# Reading a Nanobody Interface, One Candidate at a Time

The target is an antibiotic biosynthesis monooxygenase from an Acidimicrobiaceae bacterium, and the binder is a nanobody, which meets its target mainly through three loops, CDR1, CDR2 and CDR3.

Target sequence: MLIVAGTINVDPADVPLLRAAAALMMAATHQEPGNIEYVFSVSVADPGNVQIFEIWESADDLEKHFTLPHMATFQSTLKELTITGRALHRYEVASSEPM

Starting binder sequence: QVQLVESGGGLVQAGGSLRLSCAASGRTFLLNSVGWFRQAPGKERESVAAINLIAGKPHYADSVKGRFTISRDNSKNTVYLQMNSLKPEDTAVYYCAAGGGFYPLEEEEYDYWGQGTQVTVSS

Modelled complex:
């Protein structure tokens, strides 16, 4: 089980375009068999700061995710954005329990 | 915006090994993929290896699969190409390329290019 988490920063003027594209991306990604979580969140205090949180069953599922048509569509939108920063990490999950 | 500098090229005997380095500087957060390309004299530039920086799985041309390994050290913004069992046919200028694409397919997907490093494999 893997977590991909962190932030992407965009010019705030691009957030409406990103929000529309991210909504479609999340809806399509939730249908992927190996996706457990896939969330983009916009900070209310910093509207150009977008939080990213993904949980995948396996590395193979994450890898397949990057080959799918909705990823190619999302990539086309990302190329139109003014990206000002990014910090992402990939985490190997040792254990997971409900609290 | 992004600068790429290759190093580690040189002259080596057939069957030998070299490790190429590609050091990235500038706005490296724009990068989602890194690829190695090569161009032999009188030939078109061809893809050798590539890696998606998020998923981490490498891709290789059939001609180098099993002999070359692409890897990365994110703490140094550096990608490596370990070249083992070198053949005279591997003689070329090797280029590092990087871009914002997620799936490293075509040289047109790469926005930033290094100046290249010469690899010469003698028989």
């Amino acid at each position: 089980m893997l977590i991909v988490a962190g932030t992407i920063n965009v010019d705030p003027a691009d957030v409406p375009l990103l929000r529309a594209a991210a909504a479609l991306m999340m809806a399509a990604t939730h249908q992927e068999p190996g996706n457990i979580e896939y969330v983009f969140s916009v900070s209310v205090a910093d509207p150009g700061n977008v939080q990213i949180f993904e949980i995948w069953e396996s590395a193979d599922d994450l890898e397949k995710h990057f080959t799918l048509p909705h990823m190619a569509t999302f990539q086309s939108t990302l190329k139109e954005l003014t990206i000002t920063g990014r910090a992402l990490h990939r985490y190997e999950v040792a254990s997971s329990e409900p609290m | 915006q992004v600068q790429l500098v290759e190093s580690g090229g040189g002259l080596v005997q057939a069957g030998g090994s070299l490790r190429l380095s590609c050091a990235a500087s500038g706005r490296t957060f724009l990068l989602n993929s890194v690829g190695w390309f090569r161009q032999a004299p009188g030939k078109e530039r061809e893809s050798v290896a590539a890696i998606n920086l998020i998923a981490g799985k490498p891709h290789y041309a059939d001609s180098v699969k099993g002999r070359f390994t692409i890897s990365r050290d994110n703490s140094k913004n550096t990608v490596y190409l370990q070249m083992n069992s070198l053949k005279p046919e591997d003689t070329a200028v090797y280029y590092c390329a990087a871009g914002g694409g997620f799936y490293p397919l075509e040289e047109e997907e790469y926005d930033y290019w290094g100046q290249g490093t010469q690899v010469t494999v003698s028989s």

Residues are numbered sequentially along each chain. In the starting design, the binder sits against a helical part of the target that includes Glu63, Phe66, Thr67, Met71, Gln75 and Leu78, and against a neighboring loop and strand region that includes Ile83, Arg86 and Arg90. CDR1 faces the loop and strands, CDR2 lies near Glu63, Phe66 and Arg90, and CDR3 covers the helices.

Structures and outcomes alike are computed, not measured: a structure prediction model scores each interface, and that score decides whether binding is called stronger or weaker. Each candidate is compared with the running best, which at first is the starting design.

## 1. Lys57Arg and Phe102Ala

What happens when CDR2 swaps one positive side chain for another, while CDR3 trades an aromatic ring for a methyl group?

The candidate performs about level with the running best in silico, so the starting design stays in place. Lys57 packs on target Glu63 and forms a salt bridge with it; Arg57 still packs there but pairs its charge with Asp60. Phe102 packs on Phe66, Met71, Gln75 and Leu78, whereas Ala102 only grazes Phe66 and Thr67. Elsewhere, the backbone of Ile54 gains a hydrogen bond to Arg90, and His59 now packs on Glu63. These gains may offset the lost ring, though the paired replacements can't be separated.

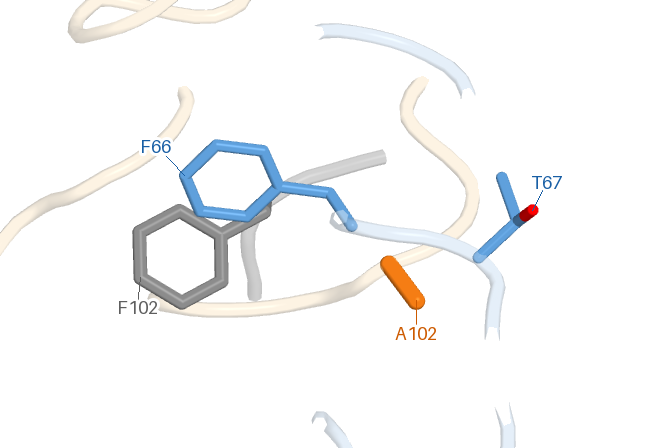
Close-up of Phe102Ala near target residues Phe66 and Thr67, with the old side chain in gray, the new one in orange and the target's residues in blue. In every panel, a dashed line is a polar contact in that particular model; the text goes by what most predictions agree on, which may be fewer bonds.

## 2. Lys57Thr and Gly101Leu

Suppose CDR2 gives up its charge at position 57 for a small polar side chain, and CDR3 gains a leucine where it had glycine. Does the prediction move?

This candidate far outperforms the running best in silico and replaces it, so both replacements are carried forward. Thr57 exchanges the salt bridge with Glu63 for a hydrogen bond to the same residue. Gly101 is only marginally near Gln75, while Leu101 packs on Met71 and Ala72. The whole pose shifts too: the Arg27 side chain now bonds to the backbone of Lys79 and Leu81 instead of Ile83. A nonpolar side chain against Met71 and Ala72 plausibly helps, but neither replacement is tested alone.

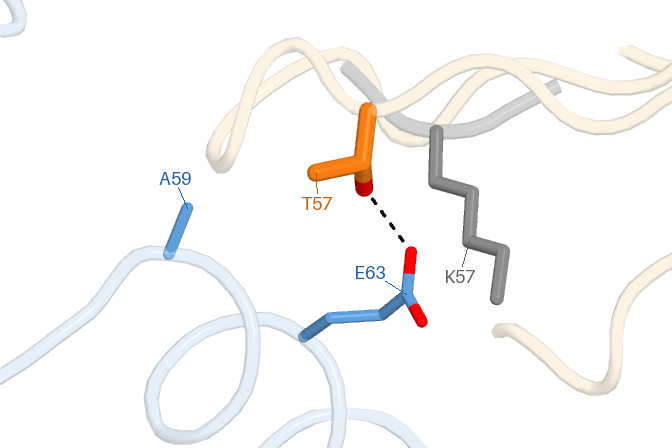
Close-up of Lys57Thr near target residues Ala59 and Glu63.

## 3. Phe29Ser and Asp111Leu

Can CDR1 do without its aromatic ring at position 29 while CDR3 loses the negative charge at 111?

The candidate is expected to be a much weaker binder, and the running best stands. Before the change, Phe29 packs on Ile83 and its backbone bonds to Arg86, while Asp111 forms a salt bridge with Lys79. Afterward the model can't settle on a binding pose, so there are no new contacts to compare. Serine is small and polar where a ring met Ile83, and leucine has no charge to offer Lys79. Either loss could contribute.

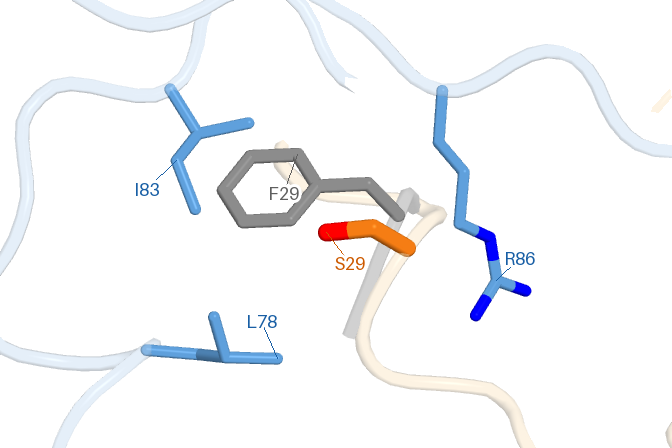
Close-up of Phe29Ser, with the variant laid onto the earlier design's pose, near target residues Leu78, Ile83 and Arg86.

## 4. Phe29Tyr and Ile54Leu

Both replacements here are conservative: a ring for a ring in CDR1, and one branched nonpolar side chain for another in CDR2. Is that gentle enough?

The candidate underperforms the running best in silico and is set aside. Tyr29 keeps the packing on Ile83 and the backbone bond to Arg86, and adds packing on Arg86. Leu54 keeps Phe66 and the backbone bond to Arg90 but loses Ile54's packing on Val4 and Leu62. In addition, the backbone of Leu31 drops its bond to Arg86, and the binder's Arg72 comes close to the target's Arg90. The lost packing and the proximity of two positive charges both fit a weaker prediction.

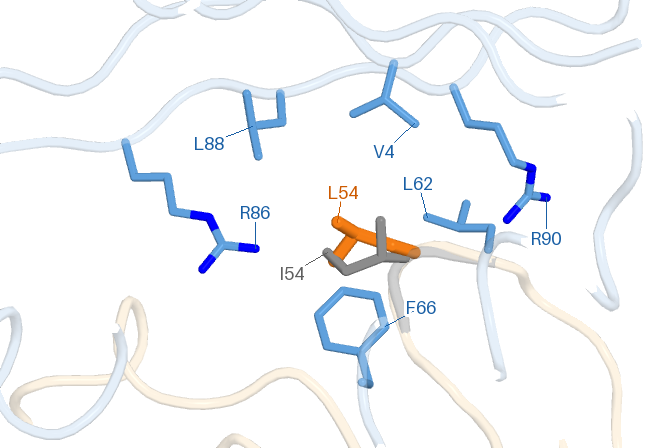
Close-up of Ile54Leu near target residues Val4, Leu62, Phe66, Arg86, Leu88 and Arg90.

## 5. Leu31Asn and Gly56Trp

How does the interface respond to a polar side chain at position 31 of CDR1 and a very large one at position 56 of CDR2?

Predicted binding falls far below that of the running best, which is kept. Leu31 originally bonds to Arg86 through its backbone, and Gly56 has only a marginal approach to Arg90. With both replacements, no reliable pose emerges, so the fate of those contacts is unknown. Tryptophan is far bulkier than glycine and may not fit beside the target, but Leu31Asn can't be ruled out as a cause.

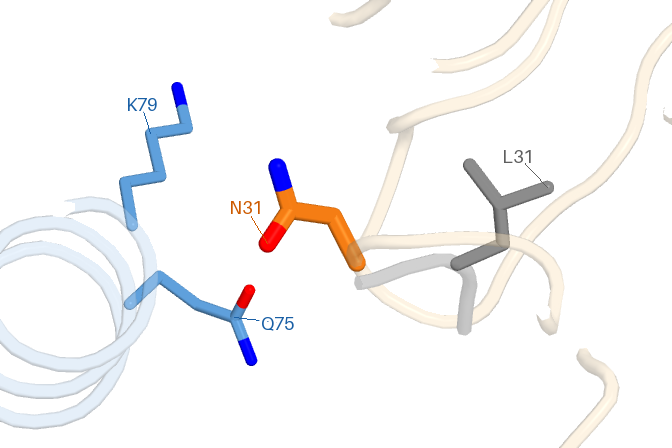
Close-up of Leu31Asn, with the variant laid onto the earlier design's pose, near target residues Gln75 and Lys79.

## 6. Asn32Tyr and Tyr112Asp

What if a tyrosine enters CDR1 at position 32 while another leaves CDR3 at position 112?

The candidate far underperforms the running best in silico, so neither replacement is adopted. Asn32 packs on Phe66 and hydrogen-bonds to Arg86; Tyr112 comes only slightly near Lys79. The new complex has no trustworthy pose. Tyrosine is much larger than asparagine, so crowding at position 32 is a reasonable suspicion. Asp112 would bring a charge opposite to that of Lys79, so charge there offers no simple explanation.

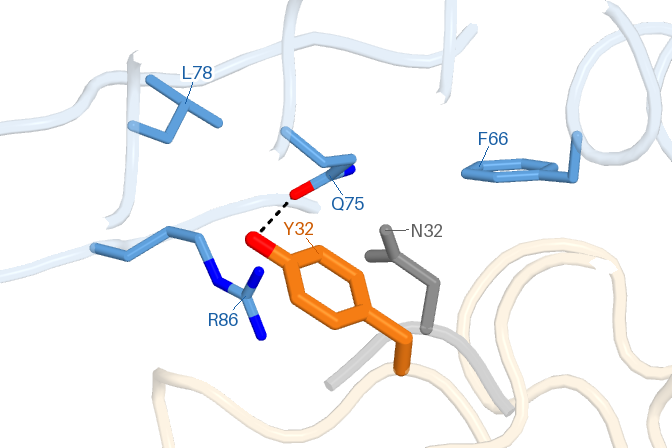
Close-up of Asn32Tyr near target residues Phe66, Gln75, Leu78 and Arg86.

## 7. Leu30Phe and His59Lys

Would a larger nonpolar side chain in CDR1, together with a positive charge facing Glu63 from CDR2, be an improvement?

It is expected to be a much weaker binder, and the running best remains. Leu30 packs on Leu78 and Lys79, while His59 packs on Glu63 and hydrogen-bonds to it. After the replacements, the model gives no dependable placement. Phenylalanine may be too large for leucine's place, but the contacts can't confirm it. Lysine's charge is opposite to that of Glu63, so simple attraction evidently isn't enough to rescue this pair.

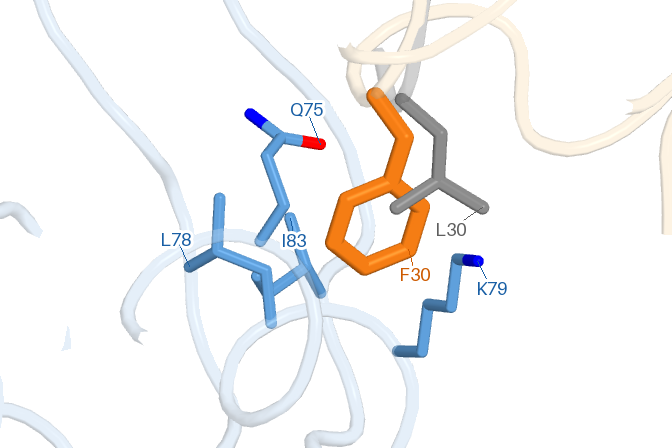
Close-up of Leu30Phe, with the variant laid onto the earlier design's pose, near target residues Gln75, Leu78, Lys79 and Ile83.

## 8. Phe29Leu and Thr57Ile

Position 29 stays nonpolar but loses its ring, and position 57 loses its hydroxyl. Which way does the prediction go?

Sharply down: the candidate far underperforms the running best in silico, and nothing is carried forward. Phe29 had packed on Ile83 and bonded to Arg86 through its backbone, and Thr57 had hydrogen-bonded to Glu63. No firm pose is available for the new pair. Isoleucine's side chain can't hydrogen-bond to Glu63, which is one plausible cost; the missing ring at 29 may be another.

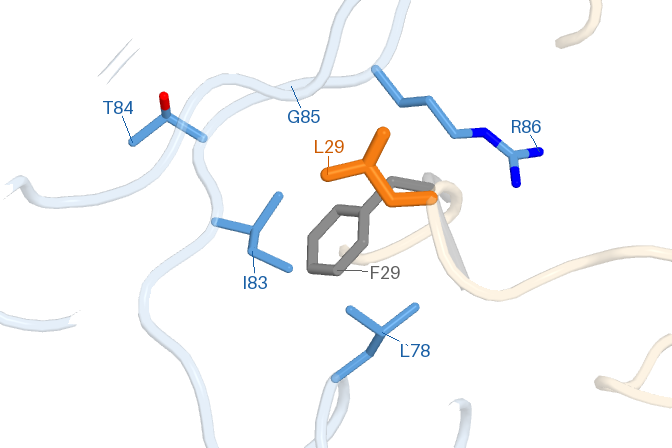
Close-up of Phe29Leu, with the variant laid onto the earlier design's pose, near target residues Leu78, Ile83, Thr84, Gly85 and Arg86.

## 9. Leu101Val and Phe102Ser

How much side chain does the middle of CDR3 need at positions 101 and 102?

More than this, it seems: the candidate is expected to be a weaker binder, and the running best holds. Leu101 packs on Met71 and Ala72, but the shorter Val101 packs on Phe66 instead. Phe102 packs on Glu63 and shares a backbone-to-backbone hydrogen bond with Phe66; Ser102 bonds to that same backbone through its side chain. Arg27 also returns to the backbone of Ile83, leaving Lys79 and Leu81. The smaller side chains probably cover less of the target, but their effects can't be divided.

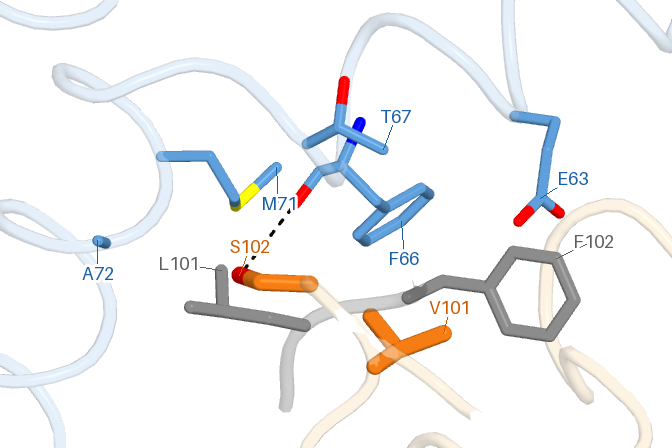
Close-up of Phe102Ser and Leu101Val near target residues Glu63, Phe66, Thr67, Met71 and Ala72.

## 10. Ile54Val and His59Phe

In CDR2, can position 54 be trimmed slightly while position 59 becomes a purely nonpolar ring?

Predicted binding is much weaker, and the running best is unchanged. Val54 keeps Val4 and Phe66 but loses Ile54's packing on Leu62 and its backbone bond to Arg90. His59 had packed on and hydrogen-bonded to Glu63, whereas Phe59 finds no lasting partner. The backbone bond from Leu31 to Arg86 disappears as well. Phenylalanine's side chain can't form a conventional hydrogen bond to the charged Glu63, a likely part of the cost.

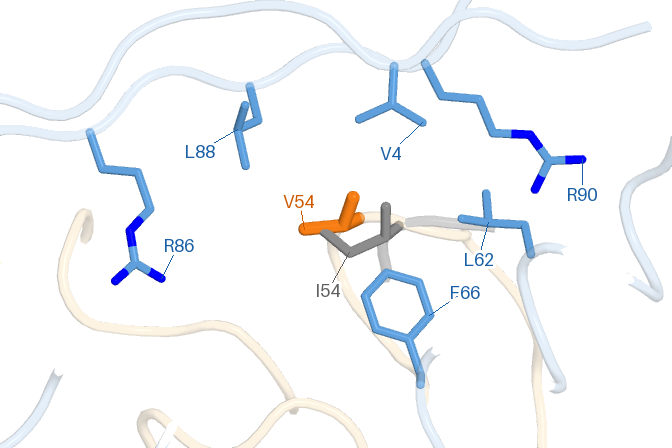
Close-up of Ile54Val near target residues Val4, Leu62, Phe66, Arg86, Leu88 and Arg90.

## 11. Leu30Glu and Ala55Tyr

What does the model make of a negative charge at position 30 of CDR1 and a large ring at position 55 of CDR2?

The candidate far underperforms the running best in silico and is dropped. Leu30 packs on Leu78 and Lys79, and Ala55 packs on Leu62 and Glu63. The replacements leave the model without a pose it can trust. Tyrosine is far larger than the alanine already packed against the target, so a clash of size is plausible, but glutamate's charge beside Leu78 could matter too.

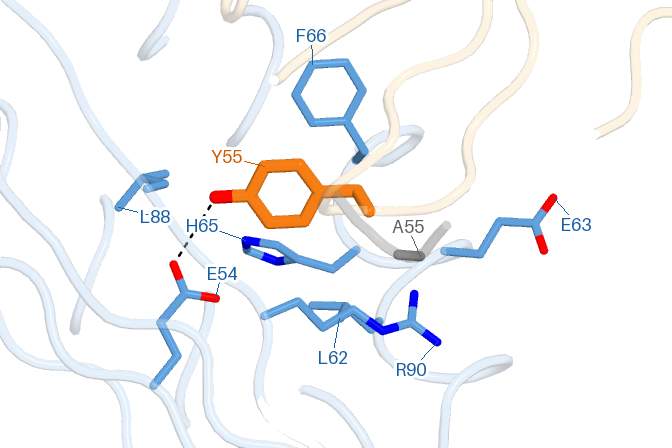
Close-up of Ala55Tyr near target residues Glu54, Leu62, Glu63, His65, Phe66, Leu88 and Arg90.

## 12. Tyr103Phe and Leu105Phe

Does CDR3 need the hydroxyl at position 103, and does a ring at 105 make any difference?

The candidate outperforms the running best in silico and takes its place, with both replacements joining Thr57 and Leu101. Tyr103 packs on Thr67 and its side chain bonds to that residue's backbone; Phe103 keeps only the packing. Position 105 has no steady target contact before or after. Meanwhile Gln75 gains two hydrogen bonds, one from the backbone of Leu30 and one from Asn32. Those may outweigh the lost one, though which replacement brings them about is unclear.

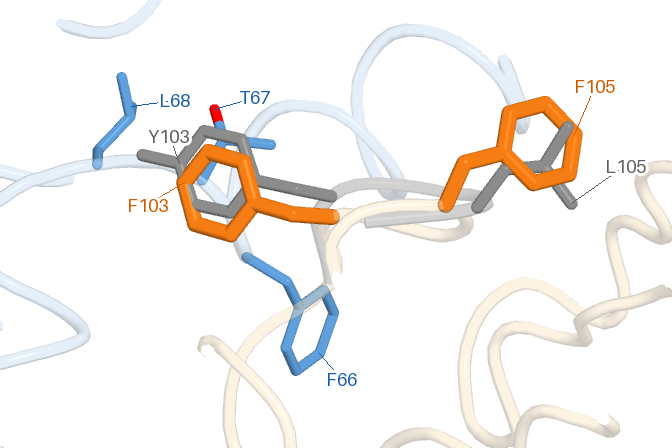
Close-up of Tyr103Phe and Leu105Phe near target residues Phe66, Thr67 and Leu68.

## 13. Leu31Ile and Glu109Lys

If position 31 merely changes the shape of its nonpolar side chain, and position 109 reverses its charge, does the interface notice?

Hardly: the candidate is expected to bind about as well as the running best, which stays. Ile31 retains the backbone bond to Arg86, and position 109 has no steady contact with either residue. The backbone of Leu53 gains a bond to Arg90, while the two bonds to Gln75 from Leu30 and Asn32 vanish. These changes may roughly cancel.

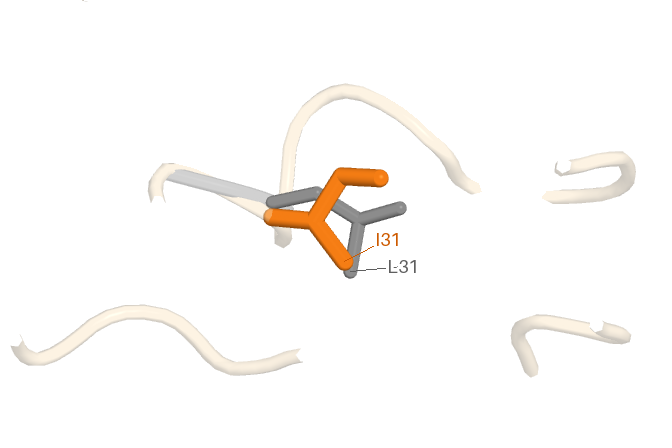
Close-up of Leu31Ile, with no target residue close enough to be drawn.

## 14. Leu31Ile and Gly99Ala

Here Leu31Ile returns with a different partner, a single added methyl group at position 99 of CDR3. Does the partner matter?

The candidate is expected to be a much weaker binder, and the running best survives. Ile31 now has only a marginal approach to Arg86, without the backbone bond. Position 99 touches nothing steadily in either version, yet the pose shifts: Arg27 loses the backbones of Lys79 and Leu81, and Phe29 loses its backbone bond to Arg86. Since Leu31Ile is level beside Glu109Lys, suspicion falls on Gly99Ala, whose extra bulk may disturb the loop.

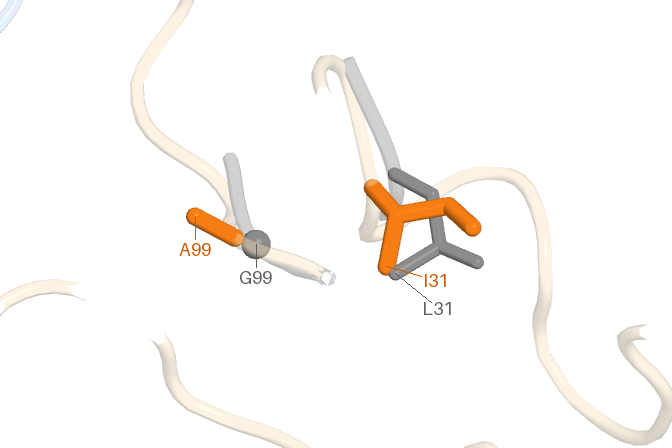
Close-up of Leu31Ile and Gly99Ala, with the old binder laid onto the new pose and no target residue close enough to be drawn.

## 15. Gly100Ala and Phe102Leu

What if CDR3 gains a methyl group at position 100 and swaps its ring at 102 for leucine?

In silico, this candidate far underperforms the running best, so CDR3 stays as it was. Leu102 preserves both of Phe102's contacts, the packing on Glu63 and the backbone pairing with Phe66. Gly100 lies marginally near Phe66, Met71 and Gln75, whereas Ala100 packs on Gln75. The hydrogen bonds from Leu30 and Asn32 to Gln75 are lost, perhaps because of that added bulk. Even so, the contacts don't fully explain so large a drop.

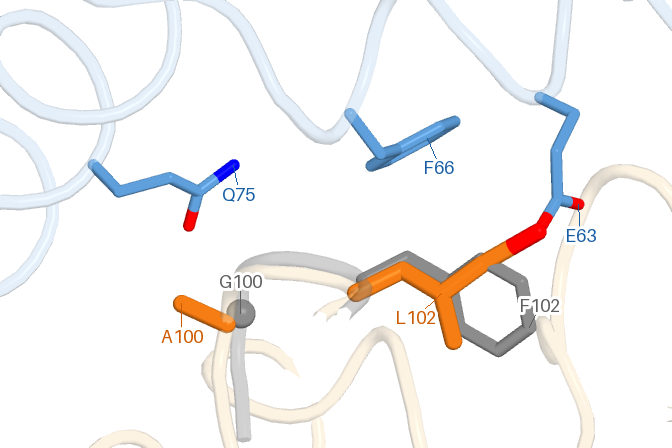
Close-up of Phe102Leu and Gly100Ala near target residues Glu63, Phe66 and Gln75.

## 16. Leu31Ile and Glu107Pro

Can CDR3 accept a proline at position 107 while CDR1 again carries isoleucine at 31?

The prediction comes out about even, and the running best is retained. Ile31 keeps the backbone bond to Arg86, and position 107 has no steady target contact with glutamate or proline. With no contact altered, a level result is unsurprising: the bond at 31 comes from the backbone, and leucine and isoleucine are similar in size and polarity.

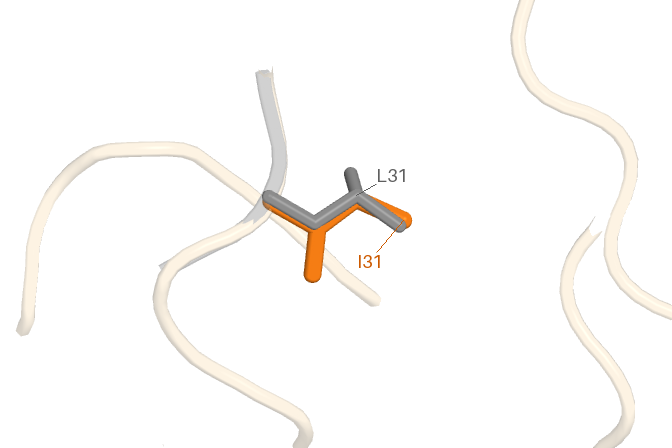
Close-up of Leu31Ile, with no target residue close enough to be drawn.

## 17. Leu53Asp and His59Tyr

Finally for CDR2, what follows from a negative charge at position 53, near Arg90, and a tyrosine at 59, facing Glu63?

The candidate is expected to be a much weaker binder, and the running best is kept. Leu53 had only a slight approach to Arg90, while His59 packed on Glu63 and hydrogen-bonded to it. No convincing pose remains after the change. Aspartate's charge is opposite to arginine's, so the charges don't explain the failure; tyrosine's greater size at 59 may contribute.

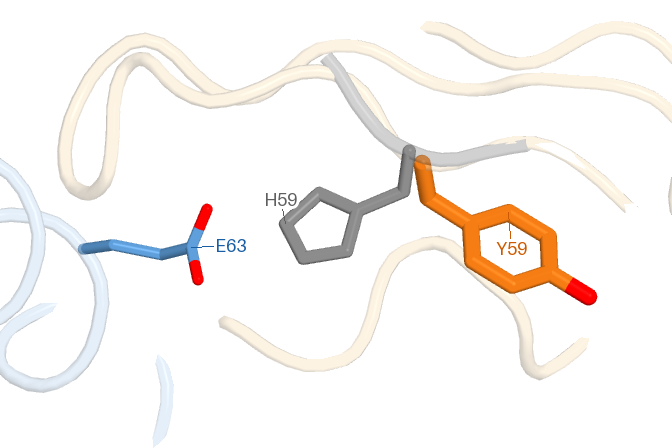
Close-up of His59Tyr, with the variant laid onto the earlier design's pose, near target residue Glu63.

## The overall best design

The overall best is the candidate with Lys57Thr, Gly101Leu, Tyr103Phe and Leu105Phe. It far outperforms the starting design in silico, and its interface is predicted with confidence.

Final binder sequence: QVQLVESGGGLVQAGGSLRLSCAASGRTFLLNSVGWFRQAPGKERESVAAINLIAGTPHYADSVKGRFTISRDNSKNTVYLQMNSLKPEDTAVYYCAAGGLFFPFEEEEYDYWGQGTQVTVSS

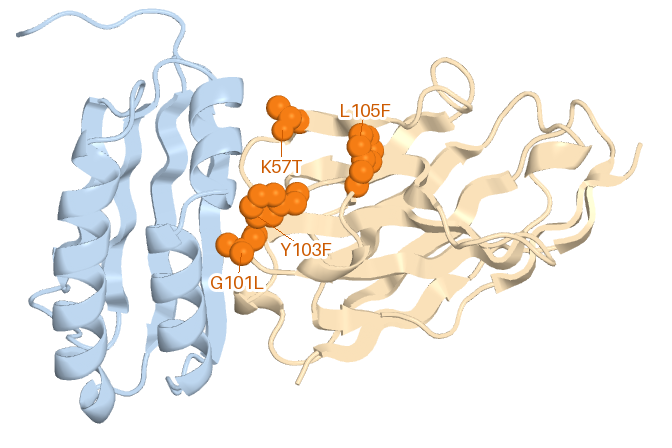
The whole final complex, with the target in pale blue, the binder in pale orange and the side chains that differ from the start shown as orange spheres.

## What this target wants from a binder

The predictions favor a nonpolar CDR3 contact on the helices. Leu101 packs on Met71 and Ala72, and Phe103 packs on Thr67 without needing a hydroxyl. Position 102 is less clear: alanine is level in the starting design, while serine and leucine appear only in later candidates that fall, each with a partner.

Around Glu63, they favor side chains that can hydrogen-bond. Thr57 and His59 both do so, and every replacement tried at 59 (lysine, phenylalanine, tyrosine) accompanies a large predicted loss. In CDR2, Ile54 fills the space by Val4, Leu62 and Phe66 better than leucine or valine appears to, and Ala55 is best kept small.

In CDR1, the safest choices are Phe29 against Ile83, Leu30 against Leu78 and Lys79, and Asn32 facing Phe66, Gln75 and Arg86. Position 31 works through its backbone and accepts isoleucine in two of three pairings. Arg27 and Asp111 also make polar contacts worth preserving, though Arg27 is never replaced and Asp111 only once, in a pair.

What to avoid is extra bulk at tight or glycine positions, including 55, 56, 99 and 100, and the loss of polar partners for Glu63. Positions 107 and 109, away from the target, look more forgiving. Because every candidate carries two replacements, these remain leads to test singly, not settled rules.